# Side-chain changes in a minibinder against a Bdellovibrio cyanovirin-N domain-containing protein

The target was a cyanovirin-N domain-containing protein from Bdellovibrio.

Target sequence: MLSSILFILISSSFAQSELRCVDGSFRSTTNGIVSTTKAHYCFNSDKNQLYSKECKDLKCTTAFNDRKFFKFSELHDENSNPAFNLCRKLDGKPELLEFKVGNEWFALDRCQFKDGSFVSTSELLKFYLQKKR

Starting binder: MSLADKIVEAFKADPEALLEELEERDSGDVDDDDLTPEEQGIDFLRWALKNEPGPYQSAINNAKVIVEAQ

The two are predicted to dock like this:
Amino acid sequence: MLSSILFILISSSFAQSELRCVDGSFRSTTNGIVSTTKAHYCFNSDKNQLYSKECKDLKCTTAFNDRKFFKFSELHDENSNPAFNLCRKLDGKPELLEFKVGNEWFALDRCQFKDGSFVSTSELLKFYLQKKR
Amino acid sequence: MSLADKIVEAFKADPEALLEELEERDSGDVDDDDLTPEEQGIDFLRWALKNEPGPYQSAINNAKVIVEAQ
């Protein structure tokens, strides 16, 4: 842990802001029908974080309001995706889709807000889940 | 290797074995507030296996956050 923390802290001081932004495409499939939409988005090197330009570096207040924290039990129900439920509680529209980088497609749950800004739901979970322990 | 990483690797290697561990804890009567963060992450992956197509990239990412954020 300590040696990993040291490397992570050095990288995190500078690497957490190393998002790459492109003009690319989103793709979704509904009932076997693929739809593709051009979009501008930012993502990290592991392709597990996705942001609109406005939400880069957690700067959009639409997605990242202070003071609401949720228990997992408030998001969980056996018939629905808890990350989608969080997005809906924040008045966003959740969608499982793919974003293109180079010739590859990467899948994430996107939460899109009325002002057009968006973030991946994992970033909302990180911000809004009530911490235990 | 973090606990979240161990869960993800176990899921990729044998998802059915990982879920069997959660079911042995009598998930039918367990209060959601009584689940540990690890169990919450595994429960989310169980939902994903039933409801999303593979290879579960989004679900794995969400489960790691659930385990790590709490």

All structures and binding outcomes described here were computed, not measured.

## Step 1: Q40A and A69S

The Q40A/A69S variant's predicted affinity seemed about the same as that of its parent, the starting design, which was retained. In binder helix 3, Ala40 rested against target Phe72 as Gln40 had, suggesting that this contact did not require the amide. Binder position 69, in helix 4, only grazed the target as either alanine or serine.

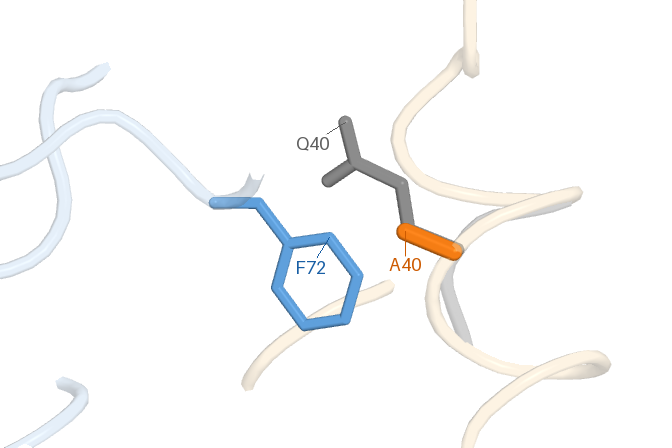
Q40A beside target Phe72, with the old side chain gray, the new one orange and target residues blue. Throughout, dashed lines are the polar contacts of just the one model drawn; the text counts only contacts that most of the models share.

## Step 2: E52L and A69W

Introducing E52L and A69W lowered predicted binding, and both were dropped. Replacing the binder's loop residue Glu52 removed a negative charge near target Asp109, while Trp69 added bulk where alanine had brushed target Lys126 and Lys131. Crowding may have outweighed any relief of repulsion, but the variant could not be placed reliably on the target.

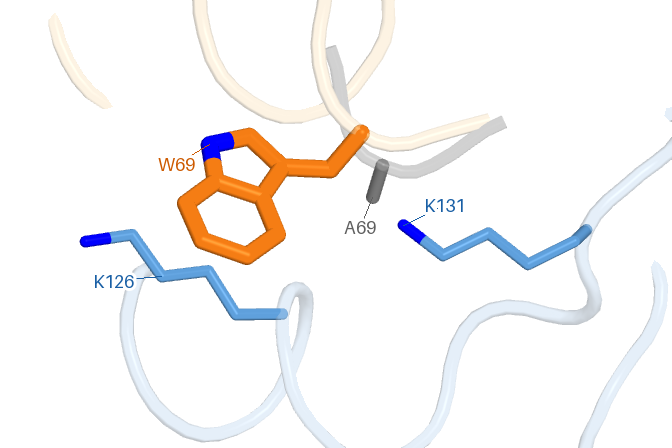
A69W with target Lys126 and Lys131.

## Step 3: Q57Y and S58M

For this binder, Q57Y with S58M greatly hindered predicted binding and was rejected. In the parent's helix 4, Gln57 hydrogen-bonded to the backbone of target Ala107, while Ser58 lay against target Leu108 and bonded to target Asp109. Larger, less polar side chains probably disrupted this close fit, although no dependable model of the complex emerged.

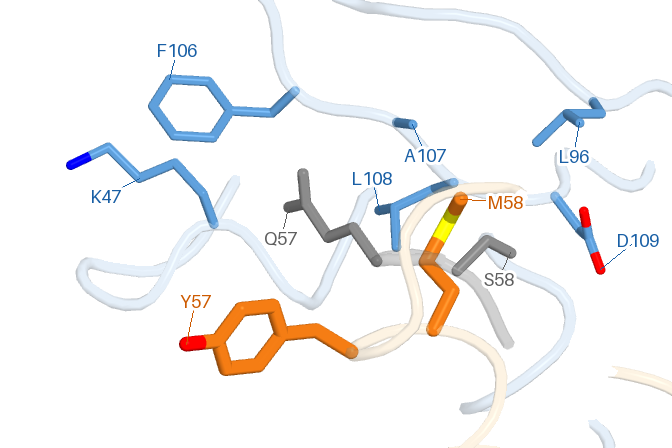
S58M and Q57Y, overlaid on the parent's pose, with target Lys47, Leu96 and Phe106 to Asp109.

## Step 4: L3K and D32P

Engineered into the parent, L3K and D32P tightened predicted binding, and both were carried forward. In a binder loop, Asp32 had touched target Ser73 and hydrogen-bonded to target His76. Pro32 nestled against both and against target Phe72, while binder Asp33 gained a bond to the backbone of target Ser73. The proline ring plausibly stiffened the loop and gave the aromatic rings a nonpolar partner. Position 3, in binder helix 1, made no lasting target contact, so L3K seemed the less likely contributor.

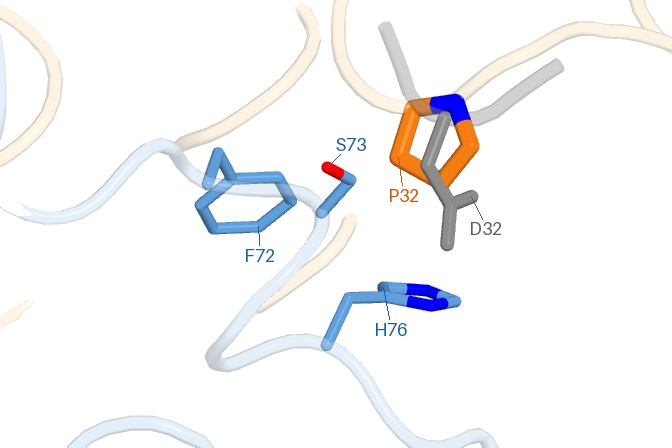
D32P with target Phe72, Ser73 and His76.

## Step 5: Q40A and D43K

With Q40A and D43K, predicted binding moved downward, and the parent stood. Binder Ala40 still met target Phe72, but Lys43, also in helix 3, merely leaned on target His76 where Asp43 had formed a hydrogen bond. Since Q40A had been tolerated in step 1, the charge reversal was the likelier cause.

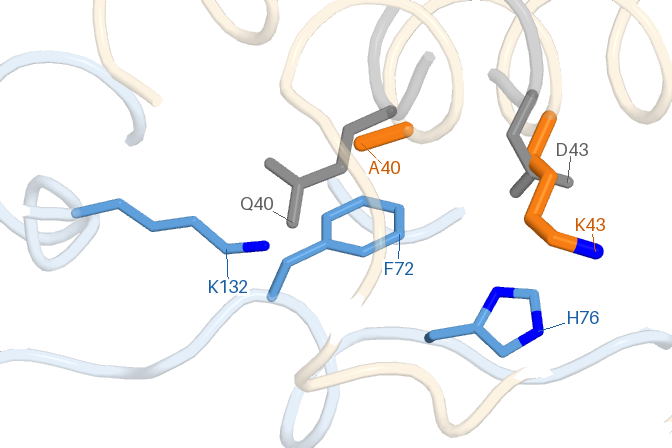
D43K and Q40A with target Phe72, His76 and Lys132.

## Step 6: L35Q and Q40M

The L35Q/Q40M variant's computed affinity appeared lower than the parent's, and it was discarded. Binder loop position 35 lost its backbone hydrogen bond to target Lys132. Met40 reached target Phe72 and Lys132, but binder Pro32 lost contact with target Phe72 and His76, suggesting that the loop had been unsettled.

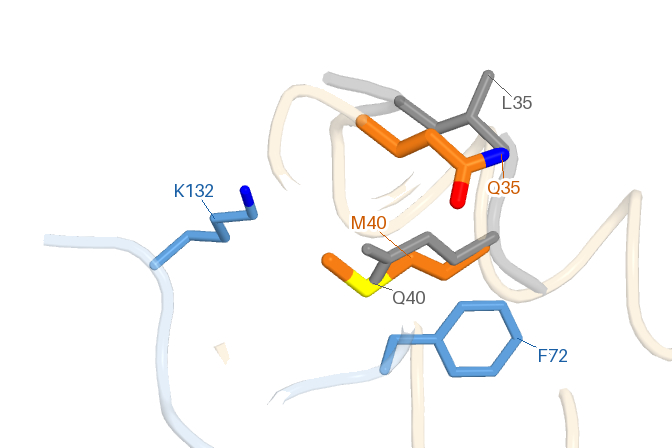
Q40M and L35Q with target Phe72 and Lys132.

## Step 7: P32E and Q40R

Introducing P32E and Q40R reduced predicted binding, so neither was kept. Binder Glu32 hydrogen-bonded to target His76 but gave up proline's contacts with target Phe72 and Ser73. Binder Arg40 brought a positive charge close to target Lys132. Both lost packing and repulsion could have contributed.

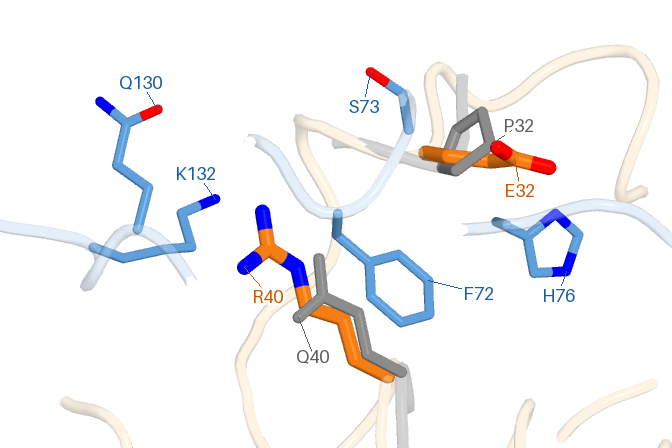
P32E and Q40R with target Phe72, Ser73, His76, Gln130 and Lys132.

## Step 8: D31Y and Q70R

For this binder, D31Y with Q70R was roughly neutral in the predictions, and the parent remained. Its loop residue Asp31 had only skimmed target Ser73, and Tyr31 found no stable partner. At the binder's C-terminus, arginine grazed target Lys131 and Lys132 as glutamine had. These side chains were probably too peripheral to matter.

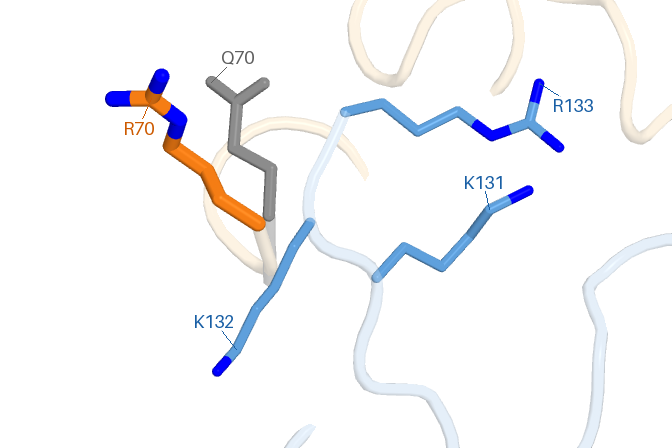
Q70R with target Lys131, Lys132 and Arg133.

## Step 9: Q40M and Q70W

Built into the parent, Q40M and Q70W loosened modelled binding and were set aside. Binder Trp70 spread across target Leu129 to Lys132, yet the extra contact brought no net benefit. As in step 6, Met40 touched target Phe72 and Lys132 while binder Pro32 lost Phe72, hinting that methionine competed with the loop.

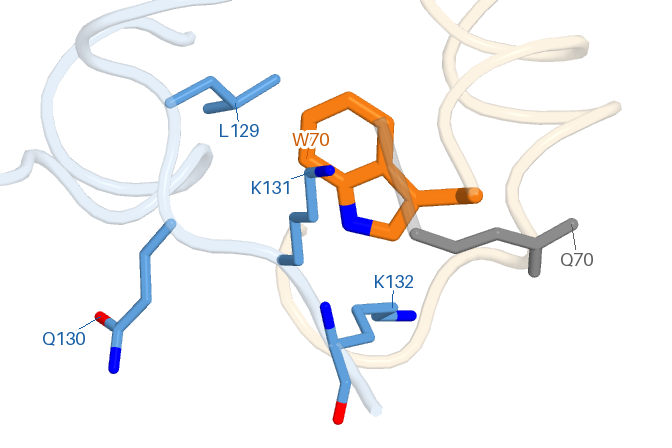
Q70W with target Leu129, Gln130, Lys131 and Lys132.

## Step 10: Q40A and N62I

With Q40A and N62I, predicted binding showed no clear shift, and the parent was retained. Binder Ala40 again met target Phe72. In helix 4, Asn62 had hydrogen-bonded to target Asp109, Thr121 and the Ser122 backbone, whereas Ile62 packed against target Ala83 and Ser122. Nonpolar contact may have compensated for the missing bonds.

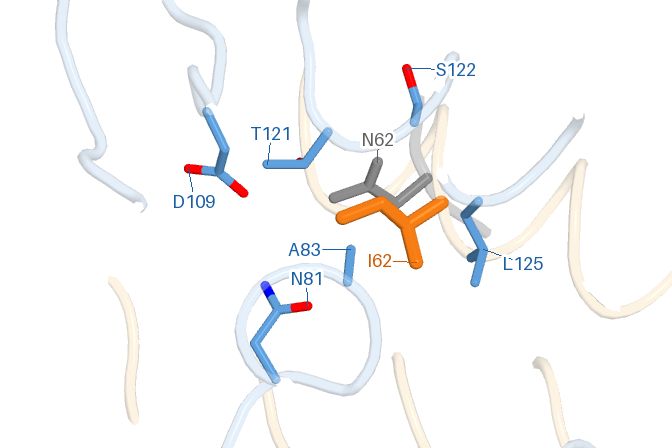
N62I with target Asn81, Ala83, Asp109, Thr121, Ser122 and Leu125.

## Step 11: D26L and I66Y

The D26L/I66Y variant's predicted affinity was far higher, and it became the parent. In binder helix 2, Leu26 reached target His76, where aspartate had made no consistent contact. In helix 4, Tyr66 kept isoleucine's contact with target Leu129 and extended to target Phe72. Binder Asp43 and Phe44 also closed on that ring, and binder Asp33 formed a salt bridge with target Lys71. Better burial of Phe72 was a plausible explanation, although neither change was tested alone.

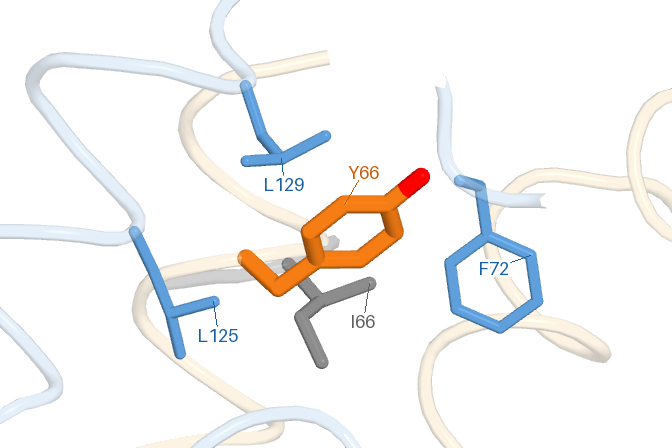
I66Y with target Phe72, Leu125 and Leu129.

## Step 12: L26Q and S58F

Introducing L26Q and S58F sharply lowered predicted binding, and both were rejected. Binder Gln26 let go of target His76. Binder Phe58 pressed against target Leu96 and Asp109 without serine's hydrogen bonds, and a nonpolar ring was probably a poor neighbour for that carboxylate.

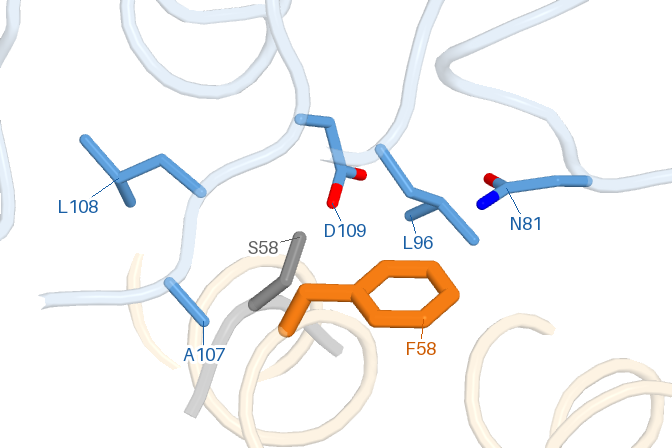
S58F with target Asn81, Leu96, Ala107, Leu108 and Asp109.

## Step 13: P32L and Y66L

For this binder, P32L with Y66L severely hindered modelled binding and was not kept. Leu32 still touched target Ser73 and His76, and Leu66 still touched target Leu129, but neither reached target Phe72. The salt bridge to target Lys71 also disappeared. Shape and reach apparently mattered beyond nonpolar character alone.

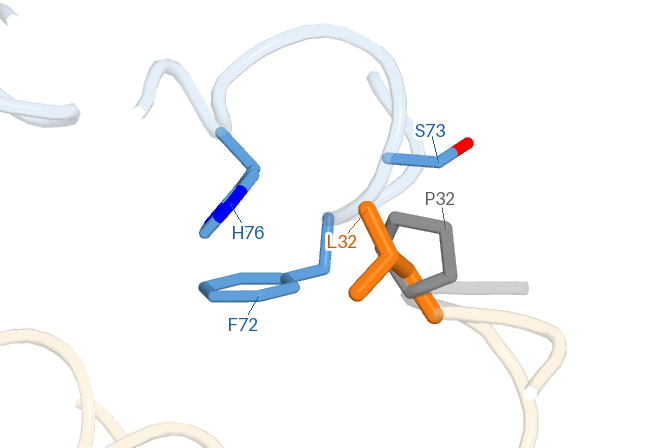
P32L with target Phe72, Ser73 and His76.

## Step 14: D43A and F44R

Engineered into the parent, D43A and F44R greatly loosened predicted binding and were dropped. Binder Ala43 lost the hydrogen bond to target His76. Its helix 3 neighbour Phe44 had occupied a nonpolar patch formed by target Phe72, Pro82, Ala83 and Leu125. Arg44 instead bonded to target Asn81 and formed a salt bridge with target Asp109, which seemingly could not repay the losses.

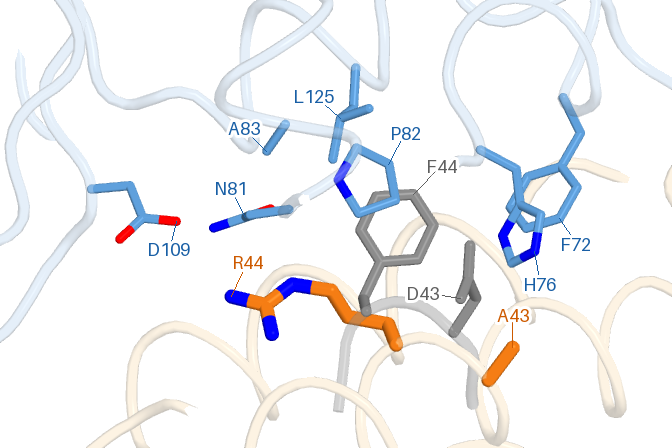
F44R and D43A with target Phe72, His76, Asn81 to Ala83, Asp109 and Leu125.

## Step 15: S58A and N62I

With S58A and N62I, predicted binding fell steeply, and the parent stood. No trustworthy bound arrangement was obtained. Both original binder side chains had hydrogen-bonded to target Asp109. Because an earlier parent had tolerated N62I, the likely cost was losing the serine hydroxyl, or losing both polar partners together.

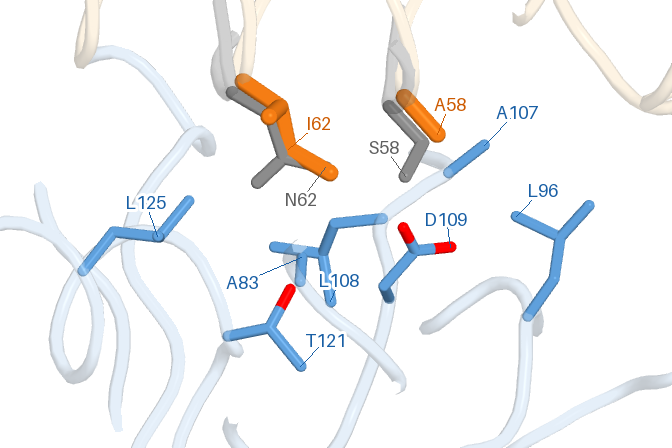
N62I and S58A with target residues including Leu108, Asp109, Thr121 and Leu125.

## Step 16: S58Y and N61T

The S58Y/N61T variant's computed affinity appeared far below the parent's, and it was discarded. Binder Tyr58 covered target Leu96, Leu108 and Asp109 but lacked serine's bonds. Further along helix 4, Thr61 still touched target Asn48 but lost asparagine's bonds to that residue's backbone and to target Ser122. Binder Gln57 also lost its bonds to the target backbone, suggesting wider disruption of this polar face.

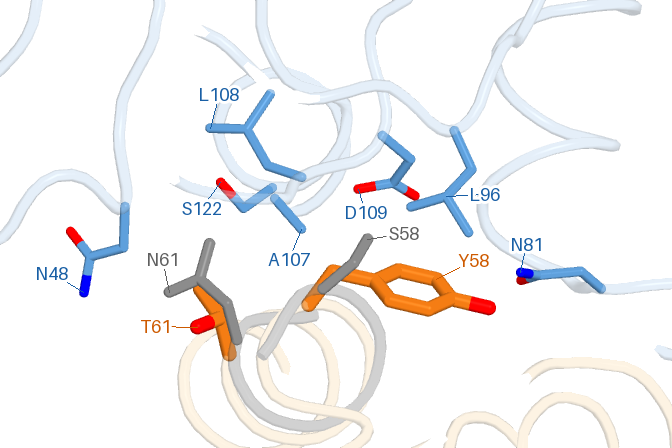
S58Y and N61T with target residues including Asn48, Leu96, Leu108, Asp109 and Ser122.

## Step 17: P55A and V65A

Introducing P55A and V65A, both in binder helix 4, raised predicted binding, and the variant became the parent. Ala55 lightly touched target Leu96, whereas proline had lacked a steady partner. Ala65 kept valine's contacts with target Ser122 and Lys126. Binder Pro53 and Asn62 gained contact with target Thr29 and Ala83, respectively, although binder Leu26 left target His76. Alanine favors helices and may have let this one settle better, but the contacts offered no clear explanation.

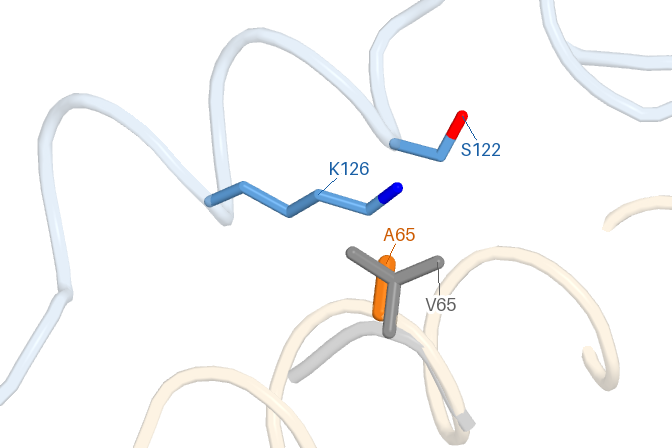
V65A with target Ser122 and Lys126.

## Step 18: Q40K and D43K

For this binder, Q40K with D43K strongly hindered predicted binding and was rejected. Both lysines touched target Phe72, and Lys43 even hydrogen-bonded to target His76, so their own contacts did not explain the fall. Elsewhere, binder Asp33 and Arg46 lost bonds to the backbones of target Phe72 and Asp77, respectively. Added positive charge may have been unfavorable near the target's lysines.

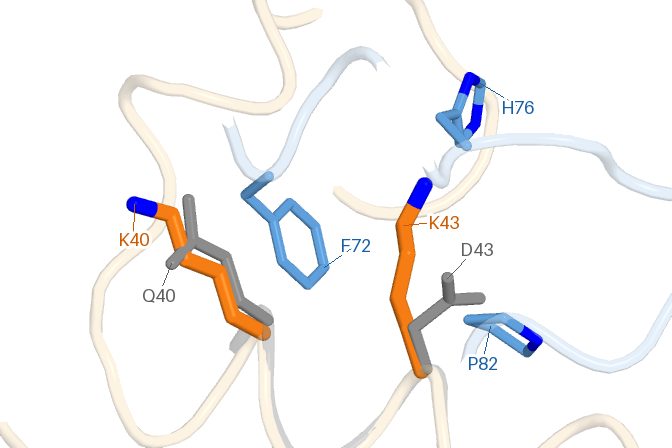
D43K and Q40K with target Phe72, His76 and Pro82.

## Step 19: Q40L and A69L

Placed in the parent, Q40L and A69L greatly loosened predicted binding, and neither was kept. Binder Gln40 had rested on target Phe72, while Ala69 had fitted against target Lys126 and Gln130 and shared a backbone hydrogen bond with target Lys131. Leucine may have fitted poorly at either site, but the modelled complex was too uncertain to tell.

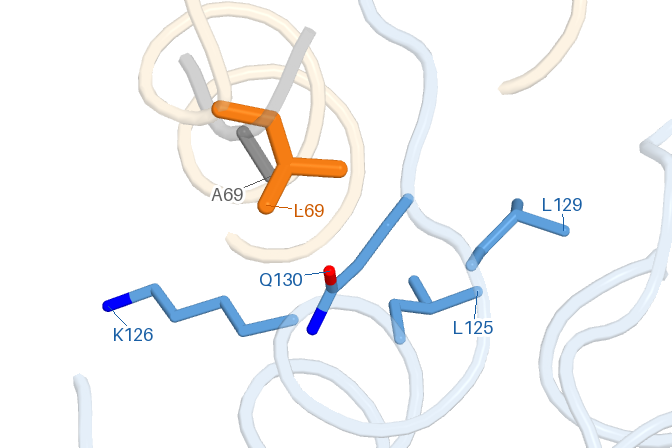
A69L with target Leu125, Lys126, Leu129 and Gln130.

## The design carrying L3K, D26L, D32P, P55A, V65A and I66Y

The best design combined the changes of steps 4, 11 and 17. Its interface was modelled with confidence, and it was predicted to bind far better than the start.

Final binder: MSKADKIVEAFKADPEALLEELEERLSGDVDPDDLTPEEQGIDFLRWALKNEPGAYQSAINNAKAYVEAQ

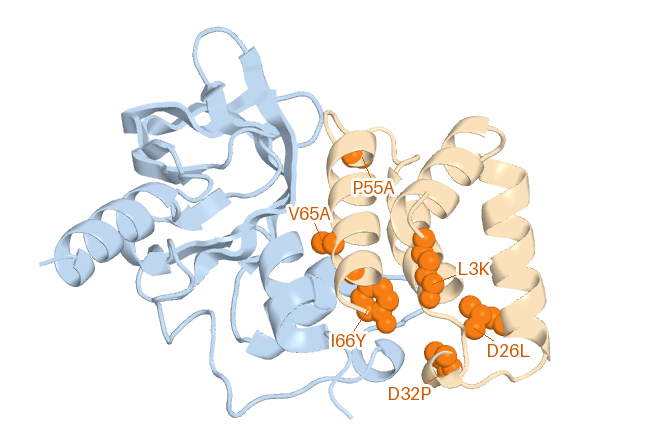
The final complex, with the target pale blue, the binder pale orange and side chains that differ from the start as orange spheres.

## What the predictions favored

The predictions favored a binder that enclosed target Phe72, with proline at binder position 32 and aromatic rings at 44 and 66. Phe44 also covered target Pro82, Ala83 and Leu125, and Tyr66 bridged to target Leu129. Around this core, binder Asp33 and Asp43 hydrogen-bonded to target Ser73 and His76, respectively. Binder Arg46 and Trp47 engaged the target from Asp77 to Pro82, although they, like Asp33, were never varied.

Along binder helix 4, small or polar side chains were preferred before Tyr66: Gln57 and Ser58 against the target strand from Ala107 to Asp109, Asn61 beside target Asn48, and alanine at 55 and 65. Position 62 accepted asparagine or, with Ser58 present, isoleucine. Further on, position 69 tolerated alanine or serine.

Because changes came in pairs, individual preferences remained inferences. The predictions consistently disfavored variants that replaced binder Ser58 or Asp43, put a bulky residue at 69, or put methionine, leucine or a positive charge at 40, where glutamine or alanine sufficed. New contacts did not rescue variants that gave up the packing of Pro32, Phe44 or Tyr66 on target Phe72.